A tyrosine sits on one strand of our target, and in the starting model two light-chain loops close in around it. The target is an SH3 domain-containing protein from Actinophytocola, and the binder is an antibody Fv. Every structure and every effect on binding that we discuss is inferred by computation, not observed.

Here is the target: MRGGPLAGVLVLLTLVTGCEPTDGSVYVPGSYTVREAGVRLRDGGTDCNANPGTGNCPNVLDGLEPGDNLYPVCQSRGQLVGQNSWWVYVDAPGGNRGWVASWFLTCPTNRLPEVDDCTAAEFD

And here is the starting design: VH: EVQLVESGGGLVQPGGSLRLSCSASGFDFEDYKMHWVRQVPGKGLVWISFTQDPDGRTAYADSVRGRFIISRDNAKNTLYLEMNNLRGEDTAVYYCARQKSSPNDWGQGTLVTVSS VL: DIQLTQSPDSLAVSLGERATINCKSSQSLVRKNRNINLLNWYQQRPGQPPRLLIHWGIVRVSGVPDRFSGSGFGTDFTLTITSLQAEDVAIYYCQQYNSNTYTFGQGTKLEIK

Backbone model:
């Protein structure tokens, strides 16, 4: 019987082998890391939150560095960056909350699994 | 290489004023929250204030609120701390720090001595 | 105003052994409705500015050796240093930012026995 308990265990193993931090680091479960330099945490009010992108989100809240741990709040479609049109609203280290293009996450999928789509309630 | 260099420290009498500067290089200064933190010689770290662009947000420790003013000039890559009505308890080494995740890149500090 | 109390104030540990430093907060450091604690650990070696080791209570900053680890949740936090080395002689501070202001603990001095 394949696909039963082995499928559940295999899913855990593929998460470990696919896009998980395996360097012995401790991270917040469900978080992602920044994969390159020059990434910015962004905000821009209602226009930004409705359609995240560098034009709609002109306010830079923080510069992010490779390895920074970002904890998703929710996600939305927005400006295409690289090959990914998804943006994630995250808690960043230091307490700021803002948008990052999901393209800049280590091992991103387009739409992130287990992360809800944003609603207006997240932007209080 | 990220560099932060504090200046403007020195000896000042109680009730006096002093303005500290922190010259920054090696990074896009306007993208980062900047902090002042002080340390009385032989004692622990005490956070003073931060400033964050573009919304101009600032915060102050209760012990300095109303007496100290943090500001920045992004065109000059410089962070400032205007210190007014100085007291003996303000004697410390003052560090500026760049926030990356949290205050992570620090200058070497500038000593402020408040005495008669 | 959130107060952080560290224990012990100082400790001496033999090379290669484990050091444990505790930090207790007067209020929860859990970000509202999130599974993160707004708590950092810093190291300050003699004559040097502080160095960030751990953020969110548990996440090691890039470049920090894996012998440093953080744990805890809510109000009680621990920094653990295994396989203690001579360069780990320093004062260690916890620091919080859950109230839009920042507060440091009083510090814990670590020495080699």

HC and LC mark the binder's heavy and light chains, each numbered sequentially rather than by an antibody scheme. Our tyrosine is target Y71, which LC R34, I36 and W56 all touch. Nearby, LC R31 and R34 form salt bridges with target D91, while the heavy chain runs along target N59 to D68. Each trial mutates the best design so far, which we call the reference.

## Trial 1: Around CDR-L2

Carrying LC I58->V and LC R60->P, the complex is predicted to be far less stable than the reference. LC I58 rests against target V26, and LC R60 only grazes that region. Valine shortens the side chain and proline constrains the backbone, but the variant has no reliable pose, so we cannot say which matters.

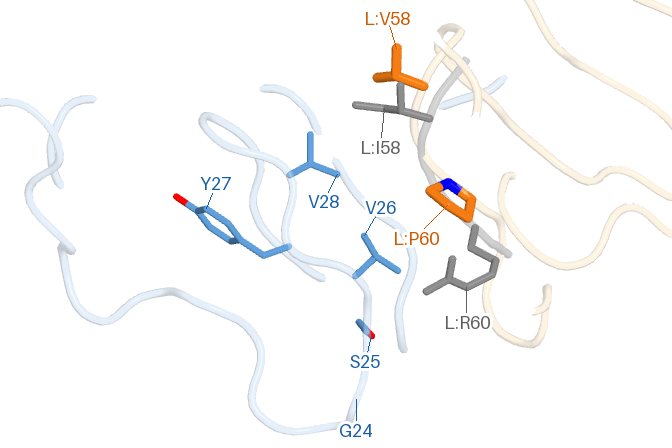
LC I58->V and R60->P near target V26 and Y27, with old side chains gray, new ones orange and target residues blue. Only one of the repeated predictions is pictured each time, with dashes for its possible hydrogen bonds; the description keeps to bonds found in a majority of the models.

## Trial 2: Three loops at once

HC D31->F, HC P54->T and LC N33->Y together are expected to impair binding severely. In the reference, HC D31 pairs with target R40, HC P54 leans on target N59, and LC N33 has no lasting partner. Phenylalanine cannot keep the salt bridge, but without a trustworthy pose we cannot blame any single mutation.

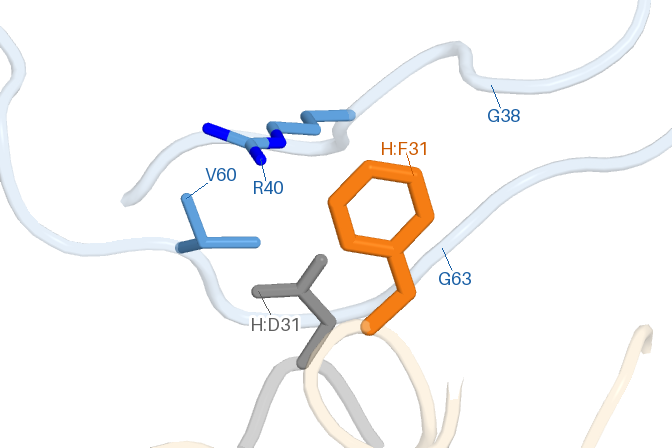
HC D31->F beside target R40, V60 and G63.

## Trial 3: Two basic residues

We make HC K33->S and LC R31->Y, and the modelled grip loosens greatly. HC K33 only skims the target, but LC R31 bridges to target D91 and hydrogen-bonds to the target G95 backbone. Losing that charge is a plausible cost, though the variant cannot be placed confidently.

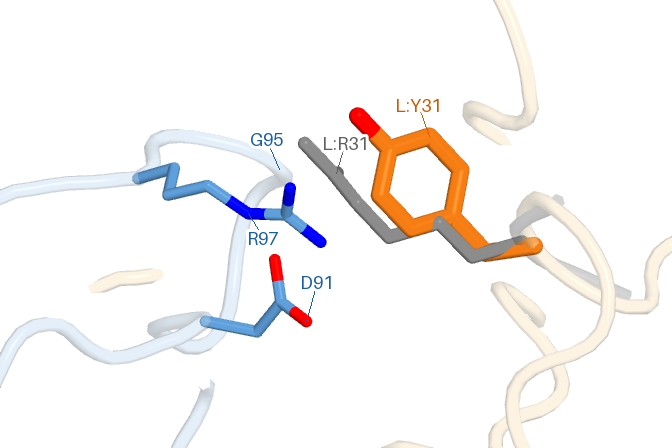
LC R31->Y, laid onto the earlier pose, with target D91, G95 and R97.

## Trial 4: Two aromatic rings

With HC Y32->S and LC W56->Y, predicted engagement falls far below the reference. HC Y32 hydrogen-bonds to target E65, and LC W56 spreads across target V28, N69 to Y71, A92 and P93. No dependable pose emerges; smaller side chains may simply leave too much of this surface uncovered.

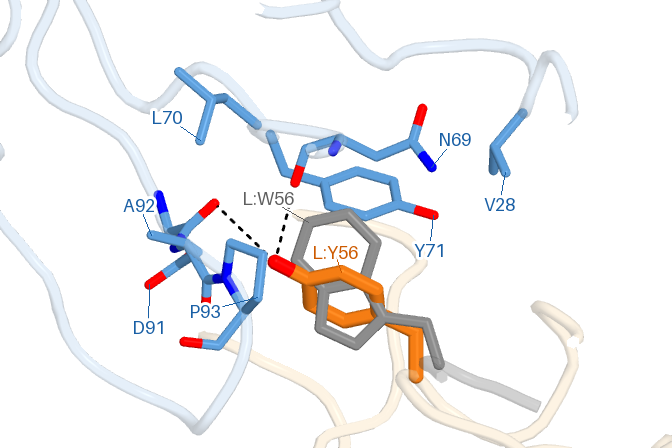
LC W56->Y among target V28, Y71, A92 and P93.

## Trial 5: Trading an arginine

Versus the reference, HC S102->R with LC R31->G is expected to bind worse. HC S102 just brushes target G94, so arginine adds bulk near the target backbone, while glycine removes the LC R31 bridge to target D91. Either could hurt, and the pose is too uncertain to decide.

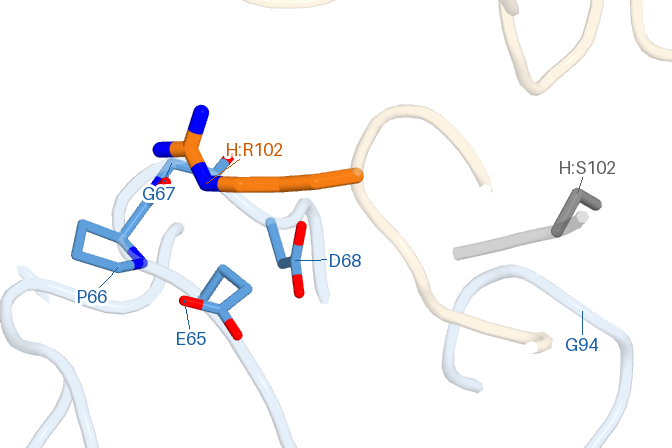
HC S102->R, laid onto the earlier pose, near target E65, D68 and G94.

## Trial 6: CDR-H2 and CDR-H3

With HC D53->Y, K100->R and S101->R in place, the binder is predicted to bind much worse. HC D53 hardly reaches target V60, HC K100 lies against target E65, and HC S101 hydrogen-bonds to target D68 and G94. Arginines might suit this acidic patch, yet no convincing pose results, perhaps because of the added bulk.

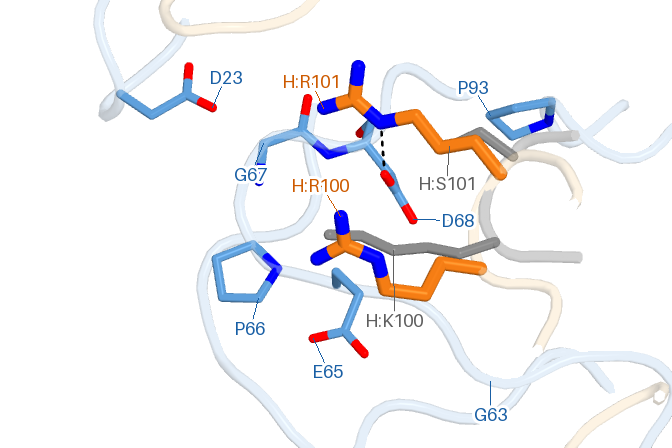
HC S101->R and K100->R near target E65, D68 and P93.

## Trial 7: At the margins

Carrying HC S102->T and LC N35->S, the computed complex appears far less stable. HC S102 has only a glancing contact with target G94, as does LC N35 with target V28 and Y71. The variant lacks a reliable pose, and such light contacts do not explain so large a loss.

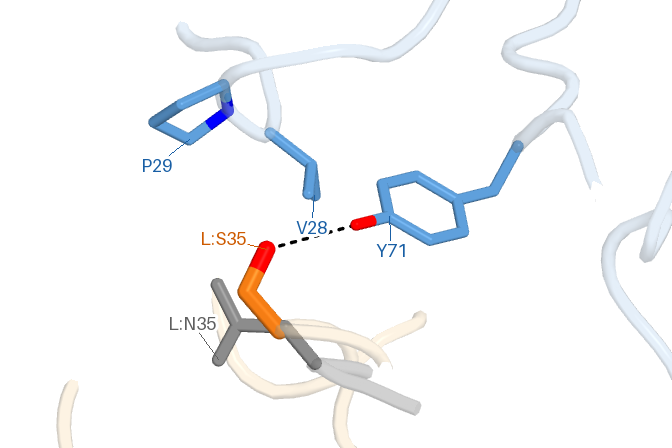
LC N35->S near target V28, P29 and Y71.

## Trial 8: Removing polar groups

LC R31->L with LC Y97->F weakens predicted binding a great deal, and leaves the pose unresolved. Leucine cannot pair with target D91, and phenylalanine lacks the hydroxyl that presumably links LC Y97 to the target G94 backbone. Tyrosine, glycine and leucine have now all fared poorly at LC 31. That suggests arginine matters, although it is never changed alone.

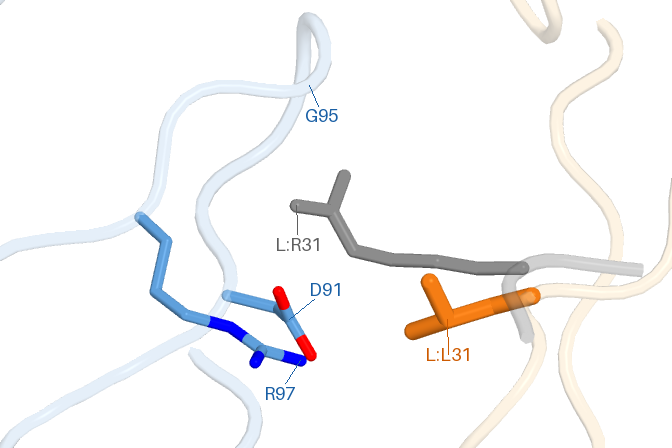
LC R31->L, laid onto the earlier pose, with target D91, G95 and R97.

## Trial 9: Rearranging charges

We make HC K100->R, LC R34->T and LC Y102->Q, and the predicted grip tightens. This becomes the reference. HC R100 keeps lysine's contact with target E65 and adds a salt bridge to target D68 and a hydrogen bond to the target G63 backbone. LC T34 still touches target Y71; it gives up the bridge to target D91, but also removes a positive charge near target R97. LC Q102 loses a faint contact with target G94. Better charge matching may help, though the mutations share the credit.

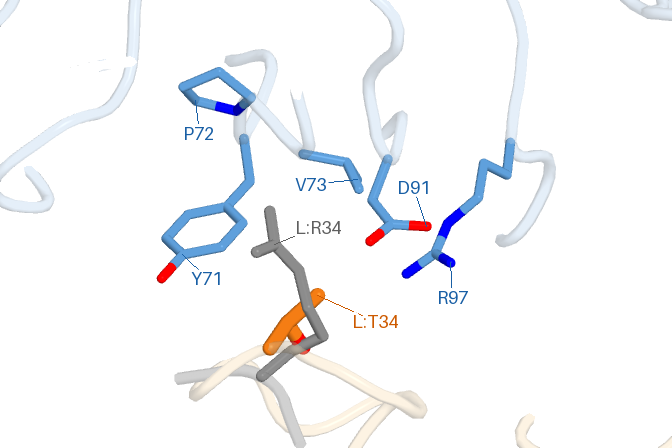
LC R34->T beside target Y71, D91 and R97.

## Trial 10: LC position 33

With LC N33->Y alone, modelled engagement improves, and we carry it forward. Where asparagine has no steady partner, tyrosine lies against target V73 and E122 and hydrogen-bonds to the target A121 backbone. LC T34 also gains a hydrogen bond to target D91, while some contacts with target D68 and P93 fade. The longer, aromatic side chain seems to pay by reaching the target's helix.

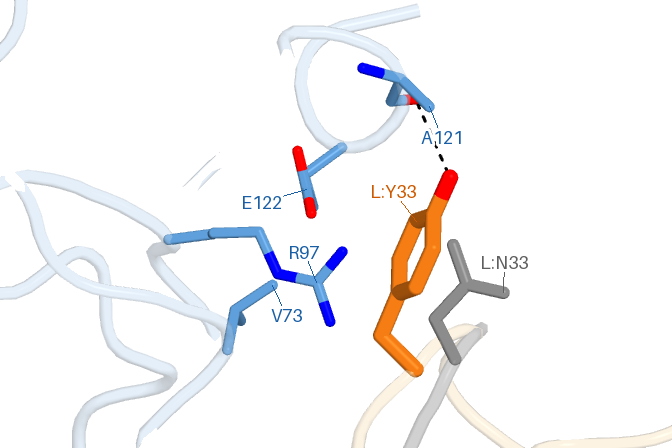
LC N33->Y with target V73, A121 and E122.

## Trial 11: HC positions 31 and 57

Versus the reference, HC D31->F with HC R57->K is predicted to bind better, so both stay. HC F31 lies across target R40 and V60 and keeps the backbone hydrogen bond to target G63. We lose the salt bridges from HC D31 to target R40 and from HC R57 to target D43, while HC Q52 finds target N96. Aromatic packing may outweigh exposed ion pairs here, but neither mutation is isolated.

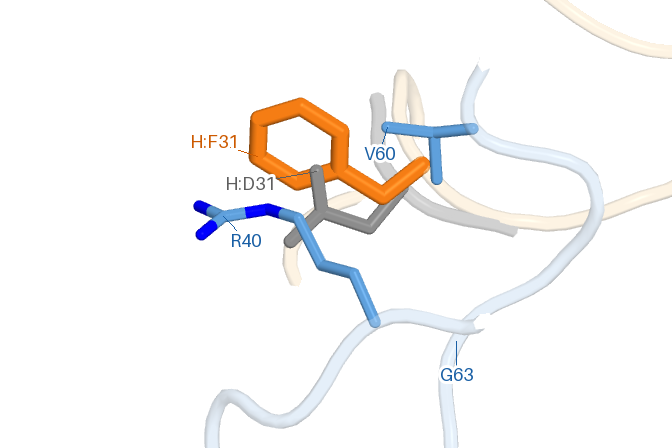
HC D31->F against target R40, V60 and G63.

## Trial 12: CDR-H1 and CDR-H3

With HC F31->D, K33->Q and R100->K in place, the binder is predicted to bind worse. Aspartate restores the bridge to target R40. However, HC Q33 loses the backbone hydrogen bond to target D62, and HC K100 keeps the bridge to target D68 but drops the one arginine now makes to target D62. Weaker anchoring there may contribute.

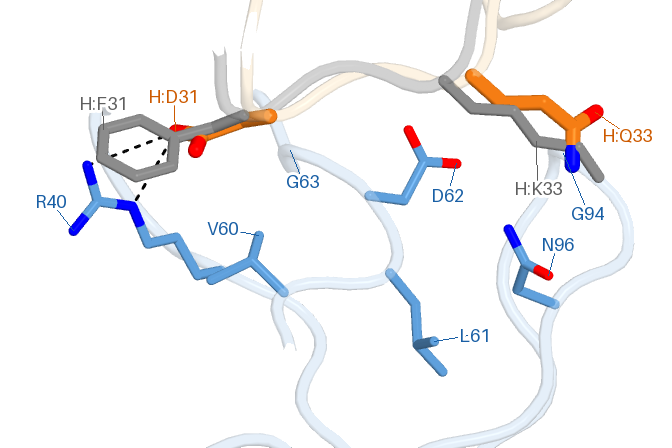
HC F31->D and K33->Q near target R40, V60, D62 and N96.

## Trial 13: Neighbours in CDR-H2

Carrying HC P54->T and D55->E, the modelled complex appears more stable, and it becomes the reference. Proline merely rests on target N59 and V60. Threonine offers a backbone NH and a hydroxyl, and hydrogen-bonds to both residues. HC E55 stays on target N59, now bonding through its backbone, and HC D53 settles against target N59 and L61. The pair probably fits this strand more closely.

Notice that we now carry all the mutations from trial 2. Their effect evidently depends on the surrounding sequence.

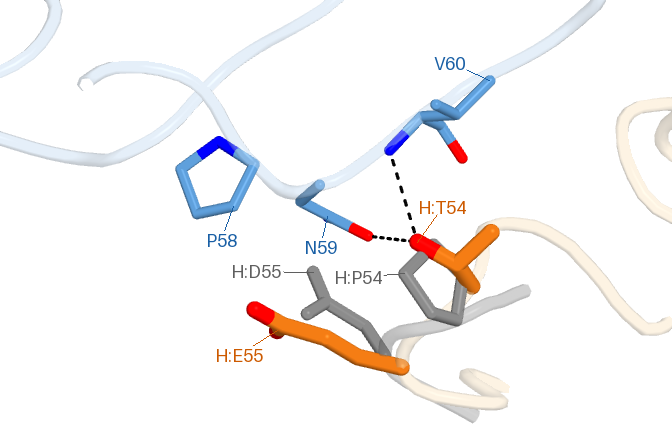
HC P54->T and D55->E along target P58, N59 and V60.

## Trial 14: Both CDR3 loops

HC S101->A with LC Q102->Y is expected to impair binding. Alanine exchanges a faint contact with target D68 for packing on target P93, and tyrosine only brushes target G94. Elsewhere, HC K33 switches its hydrogen bond from target G94 to N96, and HC D53 leaves target N59 and L61. These indirect shifts may be the cost.

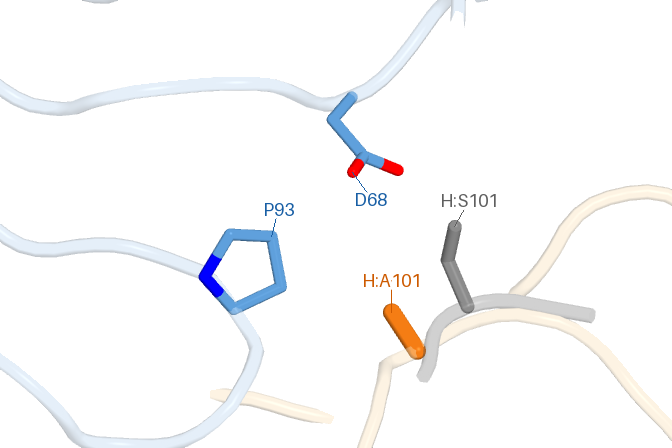
HC S101->A near target D68 and P93.

## Trial 15: Within CDR-H1

We make HC F31->Q and K33->Y, and the predicted grip loosens sharply. Glutamine keeps target R40 and G63 but loses V60. Tyrosine packs on target L61 and N96, giving up the hydrogen bonds to target D62 and G94. HC D53 and T54 also lose contacts with target N59, so the disturbance seems to spread into CDR-H2.

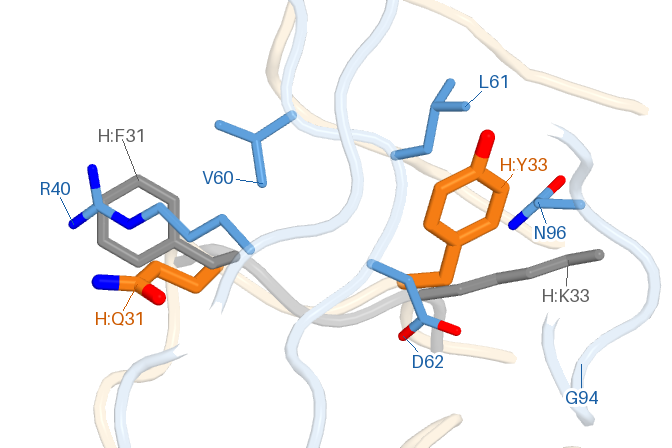
HC F31->Q and K33->Y with target R40, V60, L61, D62 and N96.

## Trial 16: HC position 101

With HC S101->A alone, predicted engagement is comparable to the reference, which we keep. Alanine again trades a marginal touch on target D68 for target P93. The hydroxyl looks dispensable at this stage, which points to LC Q102->Y as the liability in trial 14, at least alongside alanine.

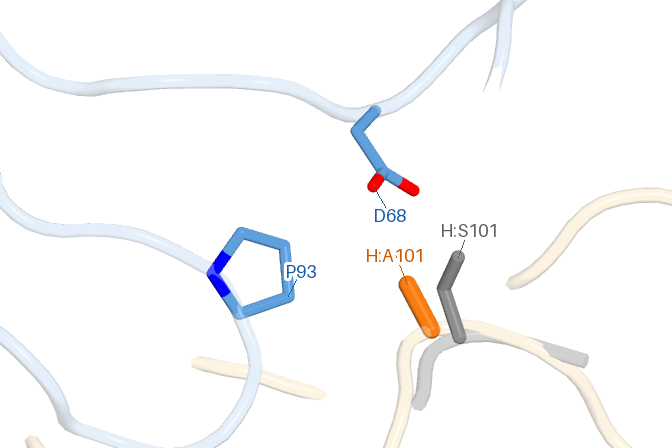
HC S101->A between target D68 and P93.

## What the target wants

Our best design comes from trial 13. It carries HC D31->F, P54->T, D55->E, R57->K and K100->R, with LC N33->Y, R34->T and Y102->Q. It has a confidently modelled interface and is predicted to bind far better than the start.

Here is its sequence: VH: EVQLVESGGGLVQPGGSLRLSCSASGFDFEFYKMHWVRQVPGKGLVWISFTQDTEGKTAYADSVRGRFIISRDNAKNTLYLEMNNLRGEDTAVYYCARQRSSPNDWGQGTLVTVSS VL: DIQLTQSPDSLAVSLGERATINCKSSQSLVRKYTNINLLNWYQQRPGQPPRLLIHWGIVRVSGVPDRFSGSGFGTDFTLTITSLQAEDVAIYYCQQYNSNTQTFGQGTKLEIK

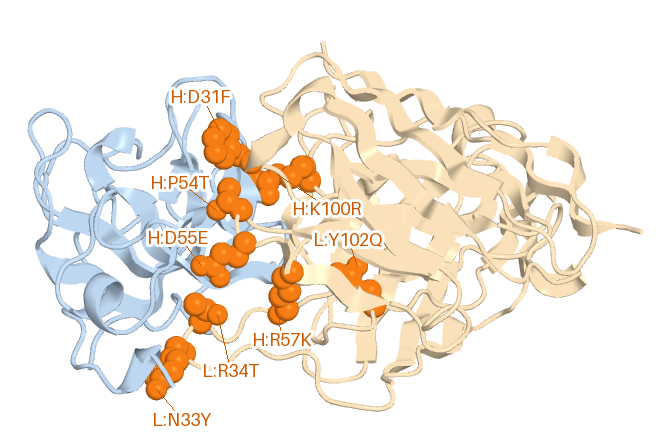
The final complex, with the target pale blue, the binder pale orange and side chains that differ from the start as orange spheres.

On the heavy chain, the predictions favor hydrogen bonding to target N59 and V60, as threonine provides at HC 54, and an aromatic ring at HC 31 over target R40 and V60, with HC D28 supplying the salt bridge. They favor arginines at HC 98 and 100 for target E65 and D68, with tyrosine and lysine retained at HC 32 and 33. HC 101 accepts serine or alanine.

On the light chain, they favor arginine at LC 31 for target D91, a small polar side chain at LC 34, and tyrosine at LC 33 reaching target V73 and the helix. LC I36 and W56 cover target Y71, and LC Y97 covers target G94 and G95.

They disfavor combinations that replace LC R31 or HC K33, shrink HC Y32 and LC W56, add bulk at HC 101 or 102, or restore tyrosine at LC 102. Most of this evidence comes from grouped mutations, so each preference may depend on its neighbours.